Q: The target is a DUF899 domain-containing protein from Parenemella sanctibonifatiensis, possibly a single domain of it, and the design is a 76-residue minibinder.

Target: MSITSPVVDRSTWERAQADHLVHEKAHTRAGDALAAARRRLPLTAVDPVSLPGADGLTTLADIFEGRSQLLAYTFMWHQGRPTAEQCEGCTFSISQISEGTRAYLAERDTTFAVFSEGPWAEISAYRDFMGWSMPWYSTADAQDNPAVDGGGWLRSYVRHGDDVYLANQRRTP

Starting design: GKGKFSIEELKKVSKYFNEMVDILLKRFDFSSEEAKEKIIETFEEIKEQIDEMGDEIISELFDYFFEFWEIILEVL

Predicted complex (target, then binder):
């Protein structure tokens, strides 16, 4: 390390630390405000769709399992590739969704599911191989519906009866 | 194929992070600034327990974990 920064006494150093902390806290508050603003964004209606899952073809409304909100992770799928070559980031993300995490979401009236663009036979085999218990659904035949398509998205939906609305989406890292 | 992490490595790290999350969910509101600080403190303790995977691998997965949870909280 080259010493290119000024060397100062402790009290000067403490003031510099405190001044920088003010900026860091302002950044945190701005981030909190953006998150709150995101929650106030409008909804958009989702065209009806049914997706193959463990219990057969399931409507998007039924995927909520009676809760008011659905959080769905879109697992990127590399058709025909072995388990070791599927999306690492996707695999790590889903691995974080423990039973405890799902209980946390359920207390907030939110169901968690995984959507994946692979055929049901391939994606269900992967879920079983990994030992995951959360619901999975295939979007292989629904890629024309922009509310469920693709991979690498985390999407939140709300429903009113059988009518489903997309509330938010974010690219996952 | 050559991923950055093997399935076995992902399973090991996920087990520790799941245990961390489960503990934190019992004690803290996960949306708070205090929960984020506690996650970081807990990560340093857990990092020593899974040292066999190397600090660089663990730090990268922890950064991913933290970003993923921030996104979950933002879309809810």
């Amino acid at each position: 390390m080259s010493i290119t920064s000024p060397v100062v006494d402790r009290s000067t150093w403490e003031r510099a630390q405190a001044d920088h902390l003010v900026h860091e806290k302002a950044h945190t508050r701005a981030g909190d405000a953006l998150a709150a603003a995101r929650r106030r964004l409008p909804l958009t209606a989702v065209d009806p769709v049914s997706l193959p899952g463990a219990d057969g073809l399931t409507t998007l409304a039924d995927i909520f399992e009676g809760r008011s909100q659905l959080l769905a992770y879109t697992f990127m799928w590399h058709q025909g590739r072995p388990t070791a070559e599927q999306c690492e980031g996707c695999t790590f993300s889903i691995s974080q969704i423990s039973e405890g995490t799902r209980a946390y979401l359920a207390e907030r009236d939110t169901t968690f599911a995984v959507f994946s663009e692979g055929p049901w036979a391939e994606i269900s085999a992967y879920r079983d191989f990994m030992g995951w218990s959360m619901p999975w659904y295939s979007t292989a035949d629904a890629q024309d519906n922009p509310a469920v398509d693709g991979g690498g998205w985390l999407r939140s939906y709300v429903r009113h009866g059988d009518d489903v609305y997309l509330a938010n989406q974010r690219r996952t890292p | 194929g050559k991923g950055k992490f093997s399935i076995e490595e992902l399973k090991k790290v996920s087990k520790y992070f799941n245990e961390m999350v489960d503990i934190l969910l019992k004690r803290f509101d996960f949306s708070s600034e205090e929960a984020k600080e506690k996650i970081i403190e807990t990560f340093e303790e857990i990092k020593e327990q899974i040292d066999e995977m190397g600090d660089e691998i663990i730090s990268e997965l922890f950064d991913y974990f933290f970003e993923f949870w921030e996104i979950i909280l933002e879309v809810l």

How does the design sit?

A: Its first and third helices lie against the target. Binder Leu10, Phe17, Leu61, Tyr64 and Phe65 gather around target Phe92, while binder Ile71, Ile72 and Val75 cover target Leu154. Binder Leu25 and Phe30 meet target Tyr104. All structures and binding outcomes here are computer predictions, not measurements.

Q: What do the binder substitutions p.Phe17Asp and p.Asp29Ala do?

A: Computed binding goes down. Phe17 in helix 1 rests against target Phe92, while loop residue Asp29 only grazes target Tyr104 and Arg108. The candidate cannot be placed reliably, but putting a charge in an aromatic contact is a plausible cost.

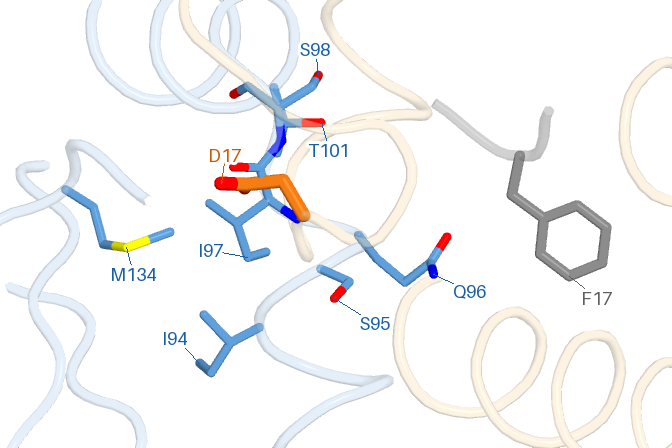
Binder p.Phe17Asp is overlaid on the earlier pose, with the old side chain gray, the new one orange and target residues, including Ser95 and Gln96, blue. These views use one predicted model apiece and draw its polar contacts as dashes; some don't hold up in repeat predictions, and the text doesn't count them.

Q: What about p.Glu67Ala, p.Leu73Tyr and p.Val75Gln in helix 3?

A: They lower computed binding. In the starting design, Glu67 touches target Pro173, Leu73 skims target Arg39, and Val75 nestles against target Leu154, Asn168 and Arg170. Polar glutamine may suit that niche poorly, though there is no dependable structure to check.

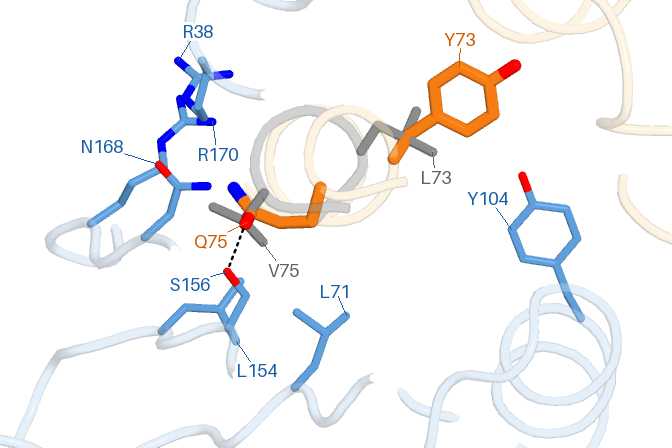
Binder p.Val75Gln and p.Leu73Tyr appear with target Arg38, Leu154, Asn168 and Arg170.

Q: And p.Ser14Asp alone?

A: Computed binding falls. Ser14 in helix 1 sits against target Ser95. The new arrangement is uncertain, but the result suggests that this spot disfavors a larger, negatively charged side chain.

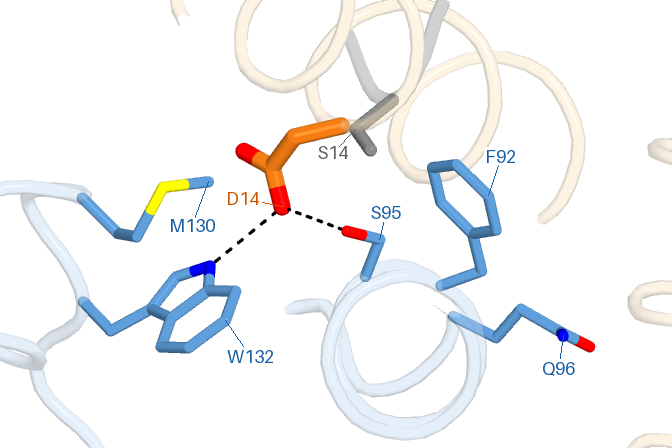
Binder p.Ser14Asp is shown with target Phe92, Ser95 and Gln96.

Q: How does p.Tyr64Phe fare?

A: Computed binding is about level, so the starting design remains the incumbent, the best so far. Tyr64 in helix 3 hydrogen-bonds to target Ser93 and the backbone of target Gly89 and Pro173. Phenylalanine keeps the ring without the hydroxyl, which may therefore be dispensable, although this candidate's placement is doubtful.

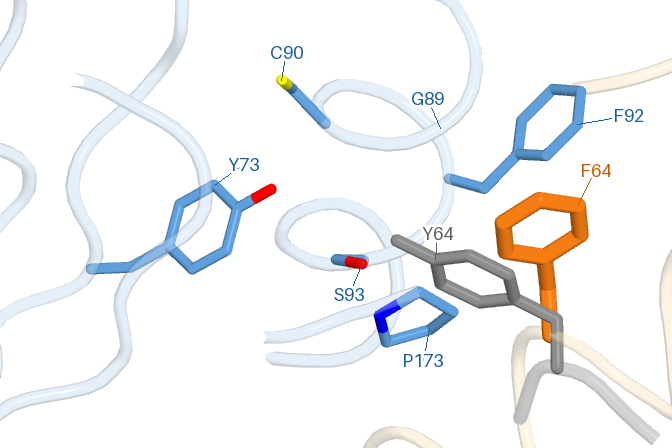
Binder p.Tyr64Phe is drawn with target Gly89, Phe92, Ser93 and Pro173.

Q: What comes of p.Lys4Glu, p.Phe17Tyr and p.Phe30Tyr?

A: Together they bring computed binding down. Lys4 lies at the edge of target Glu88, and Phe17 and Phe30 contact target Phe92 and Tyr104, respectively. Charge repulsion or burial of a new hydroxyl could be responsible, but no trustworthy pose distinguishes them.

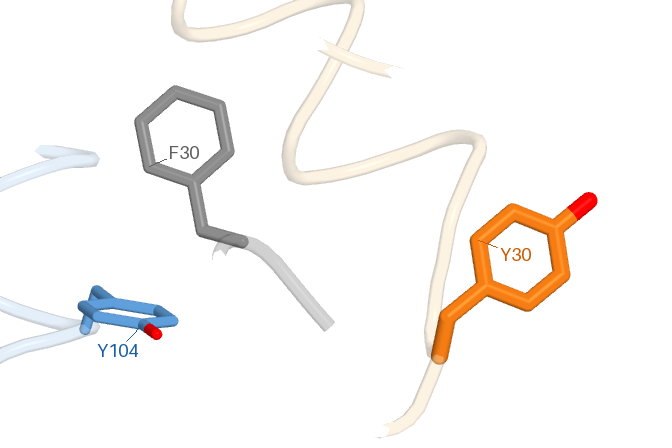
Binder p.Phe30Tyr is overlaid on the earlier pose beside target Tyr104.

Q: What does p.Leu61Tyr do?

A: It leaves computed binding much the same and is not kept. Leu61 in helix 3 leans on target Phe92. A ring might serve equally well there, though the tyrosine's contacts are unresolved.

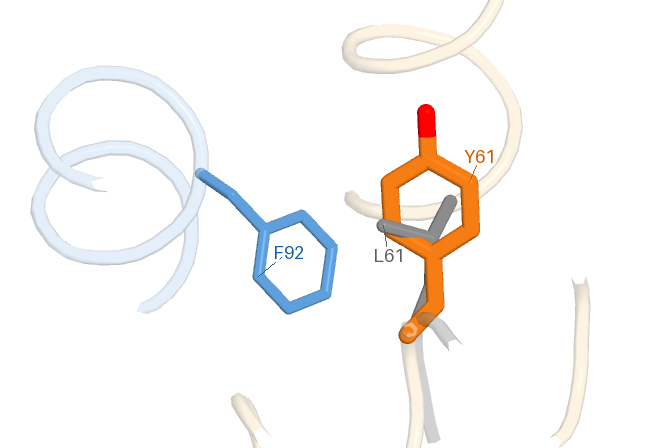
Binder p.Leu61Tyr appears beside target Phe92.

Q: And p.Asn18Tyr, p.Phe65Ala and p.Leu73Val?

A: Computed binding drops. Asn18 touches target Ser98, Phe65 lies across target Phe92 and Gln96, and Leu73 hardly reaches target Arg39. Alanine would remove considerable packing surface, but without a reliable pose or separate substitutions the cause stays open.

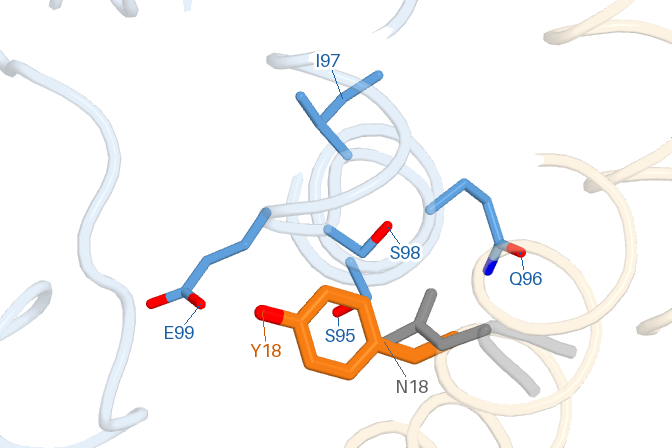
Binder p.Asn18Tyr is shown with target Ser95, Gln96 and Ser98.

Q: What happens with p.Ser31Phe?

A: Computed binding goes up, making this candidate the incumbent. In the loop after helix 1, serine only brushes target Tyr104. Phenylalanine lies against target Tyr104 and Arg108, and its backbone hydrogen-bonds to that tyrosine. The broad ring probably covers surface that serine leaves bare. Elsewhere, binder Ile7 gains target Phe129, while binder Phe65 loses target Phe92.

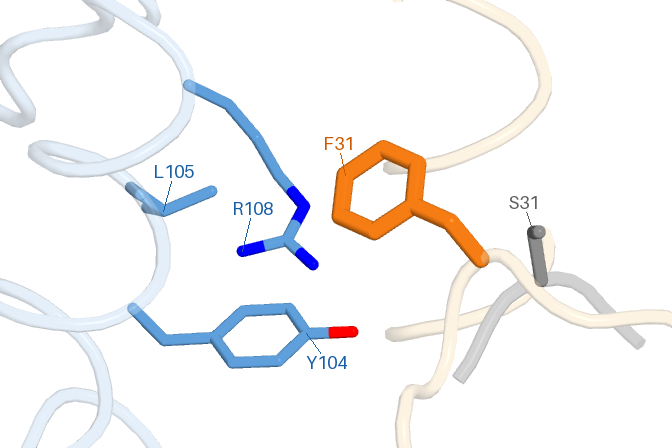
Binder p.Ser31Phe is drawn with target Tyr104, Leu105 and Arg108.

Q: How about adding p.Leu10Met and p.Glu60Tyr?

A: The pair raises computed binding and is carried forward. Met10 in helix 1 keeps leucine's contact with target Phe92 and also reaches target Ser95, perhaps through its longer, flexible chain. Position 60 in helix 3 only grazes target Phe92, before and after. Binder Ser14 gains hydrogen bonds to target Gln96 and the backbone of target Ser95. Neither substitution can be credited alone.

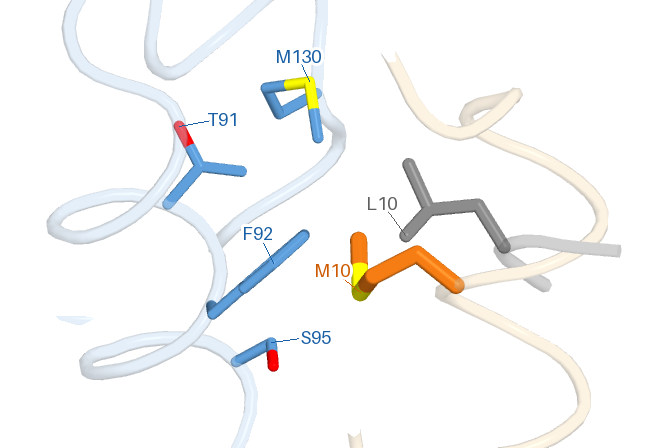
Binder p.Leu10Met appears with target Thr91, Phe92 and Ser95, the old binder overlaid on the new pose.

Q: What about p.Phe30Met with p.Glu37Asp?

A: Computed binding goes down sharply. Phe30 holds target Tyr104 through packing and a backbone hydrogen bond, while Glu37 in helix 2 sits against the like-charged target Asp32. Both substitutions broadly preserve the chemistry, and no clear pose emerges, so the contacts do not explain so large a loss.

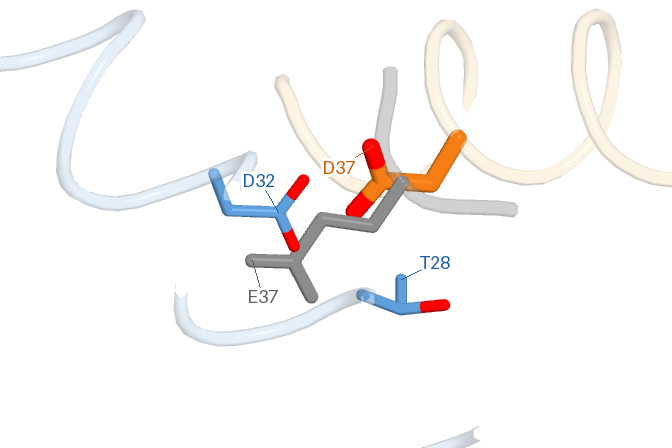
Binder p.Glu37Asp is shown with target Thr28 and Asp32.

Q: And p.Phe5Tyr, p.Leu25Ala and p.Leu76Trp?

A: There is a steep fall in computed binding. In the incumbent, Phe5 contacts target Phe92, Leu25 meets target Thr101 and Tyr104, and terminal Leu76 skims target Arg39, Leu71 and Leu105. Alanine could leave a gap, or tryptophan could crowd the edge, but the candidate's geometry is uncertain.

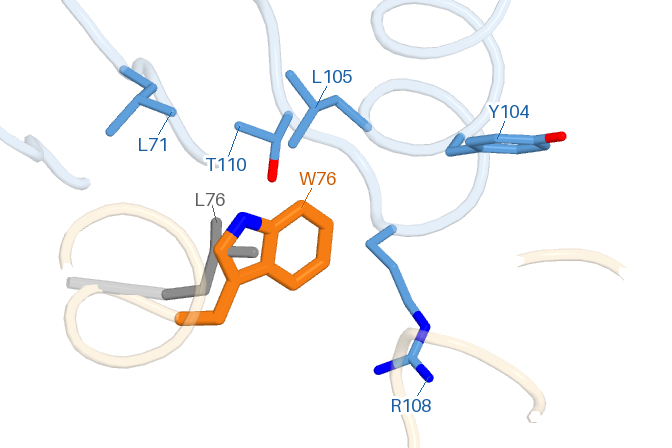
Binder p.Leu76Trp is drawn with target Leu71, Tyr104 and Leu105.

Q: What follows from p.Phe5Val, p.Tyr16Glu and p.Phe30Ile?

A: Computed binding rises, and all three join the incumbent. Position 5, in the opening loop, trades packing against target Phe92 for a backbone hydrogen bond to target Glu88. Position 16 has no lasting target contact either way. Ile30 retains both packing and the backbone bond with target Tyr104, suggesting that a ring is unnecessary there. Around that tyrosine, binder Phe28 gains a backbone hydrogen bond while binder Asp29 and Phe31 lose their contacts. No single change clearly accounts for the gain.

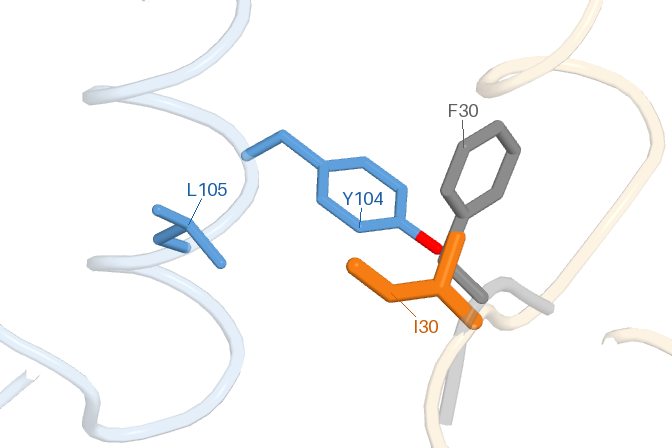
Binder p.Phe30Ile appears with target Tyr104 and Leu105.

Q: How do p.Leu25Ile, p.Phe65Leu and p.Leu73His fare?

A: They send computed binding far down. Leu25 touches target Tyr104, Phe65 touches target Gln96, and the backbone of Leu73 hydrogen-bonds to target Arg39. The new contacts cannot be assigned. Both candidates that replace Phe65 lose ground, which hints that its ring matters, but both also alter Leu73.

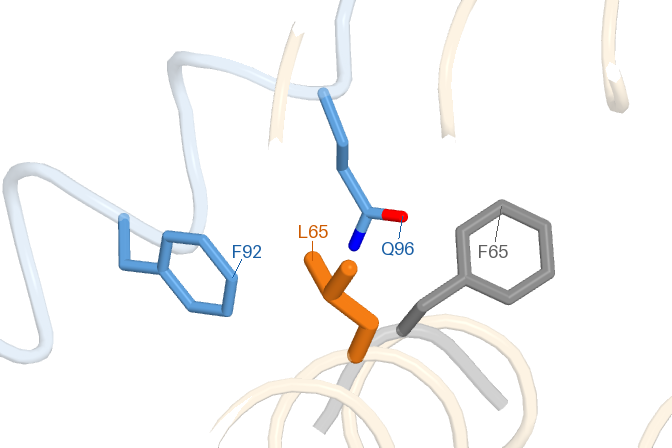
Binder p.Phe65Leu is shown with target Phe92 and Gln96.

Q: What about p.Met53Glu, p.Tyr64His and p.Ile72Leu?

A: Computed binding goes up, giving a new incumbent. His64 preserves tyrosine's packing against target Gly89, Phe92 and Pro173, and recovers hydrogen bonds to target Ser93 and the Gly89 backbone that the previous incumbent lacks. A smaller polar ring may fit these partners more easily. Leu72 keeps target Leu154 and adds target Leu71, while position 53 in helix 2 has no steady contact before or after. The credit belongs to the set.

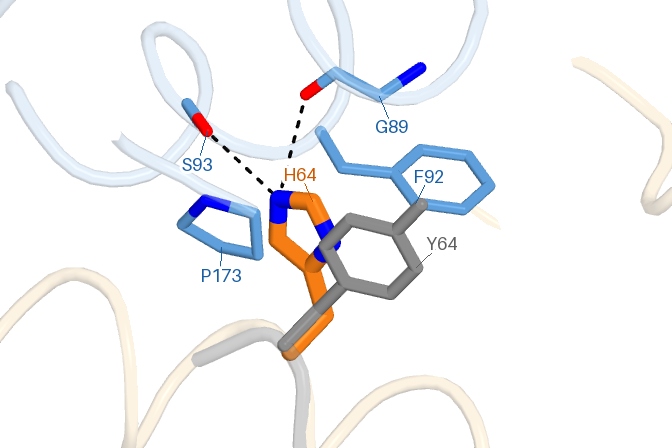
Binder p.Tyr64His is drawn with target Gly89, Phe92, Ser93 and Pro173.

Q: And p.Lys4His, p.Phe68Ser and p.Trp69Tyr?

A: Computed binding drops heavily. Phe68 in helix 3 fills a site lined by target Tyr73, Ser93, Gln96, Ile97, Leu154 and Thr172. Serine reaches only target Ser93, and its hydrogen bond there probably cannot replace the ring's packing. Tyr69 touches and hydrogen-bonds to target Thr101 but gives up tryptophan's hold on target Gln96. Position 4 stays marginal, while binder Glu33 and Lys36 lose packing against target Arg39.

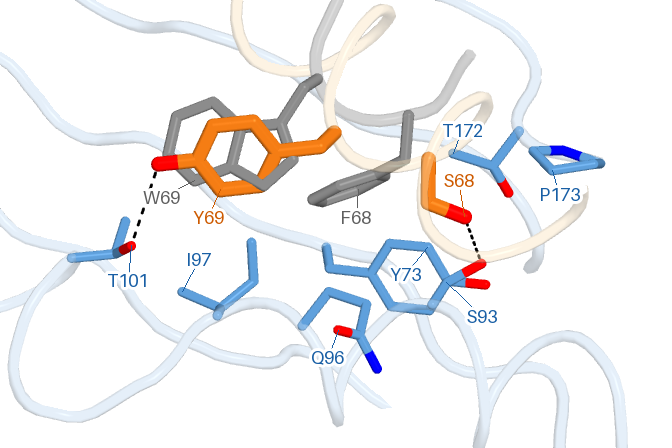
Binder p.Phe68Ser and p.Trp69Tyr appear with target Tyr73, Ser93, Gln96, Ile97 and Thr101.

Q: What do p.Ile57Lys and p.Glu70Lys do?

A: Computed binding holds about steady, and the incumbent stays. Neither helix 3 position engages the target consistently, before or after, which may be why lysine is tolerated. Some contacts shift elsewhere, mostly around target Gln96.

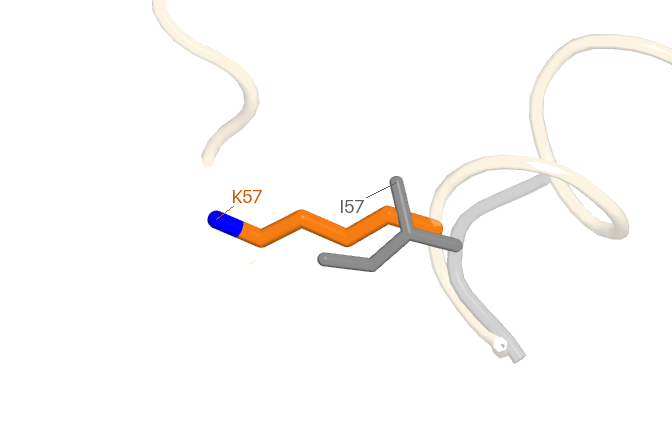
Binder p.Ile57Lys is shown with no target residue near enough to draw.

Q: How about p.Val5Phe, p.Lys11Met and p.Phe28Tyr?

A: Computed binding goes down. In the incumbent, Val5 touches target Phe92 and hydrogen-bonds through its backbone to target Glu88, whereas phenylalanine keeps only the packing. Met11, lacking lysine's amino group, loses the hydrogen bond to the backbone of target Met130. Position 28 retains its backbone bond to target Tyr104. The lost bonds are a plausible cause.

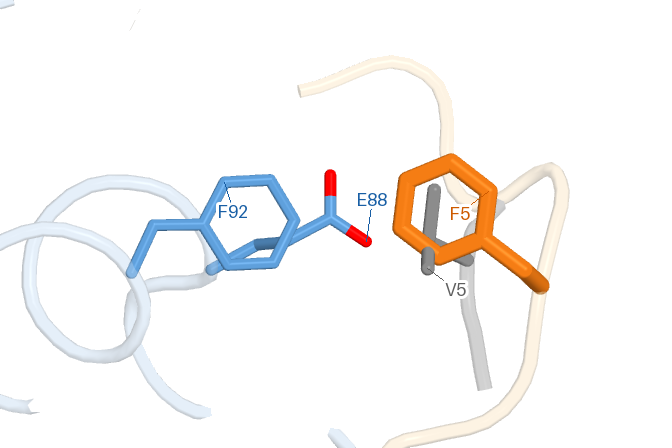
Binder p.Val5Phe is drawn with target Glu88 and Phe92.

Q: Which design comes out best overall?

A: It is the one carrying p.Phe5Val, p.Leu10Met, p.Tyr16Glu, p.Phe30Ile, p.Ser31Phe, p.Met53Glu, p.Glu60Tyr, p.Tyr64His and p.Ile72Leu. Its computed binding is far above that of the starting design, and its interface is predicted with confidence.

Final design: GKGKVSIEEMKKVSKEFNEMVDILLKRFDIFSEEAKEKIIETFEEIKEQIDEEGDEIISYLFDHFFEFWEILLEVL

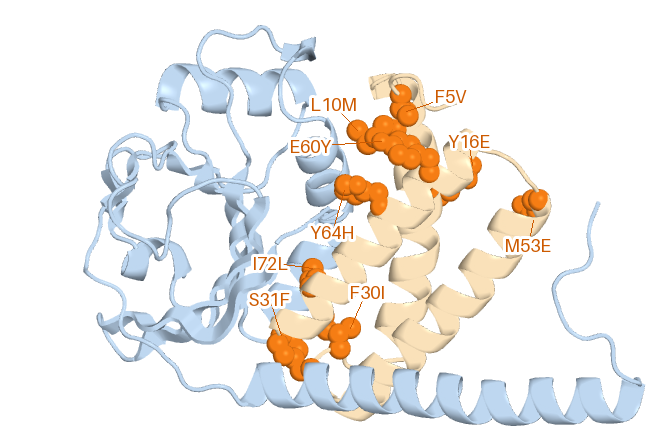
The whole final complex shows the target in pale blue and the binder in pale orange, with side chains that differ from the start as orange spheres.

Q: What does this target want from a binder?

A: The predictions favor large nonpolar side chains along helix 3: Phe68 in the site by target Tyr73 and Ile97, Phe65 and Trp69 against target Gln96, and aliphatic residues at 71, 72 and 75 over target Leu154. At binder position 64 they accept several rings, with hydrogen-bonding histidine in the best design.

On helix 1, they favor nonpolar Met10, Phe17 and Leu25, a small neutral Ser14 beside target Ser95, and a donor such as Lys11 for the backbone of target Met130. In the following loop, isoleucine serves at 30, and phenylalanine at 31, against target Arg108, is the only gain traced to a single substitution.

They disfavor aspartate at binder position 14. Less certainly, because those substitutions come in groups, they also disfavor a charge at 17, a polar residue at 75, and smaller side chains at 25, 65, 68 or 69.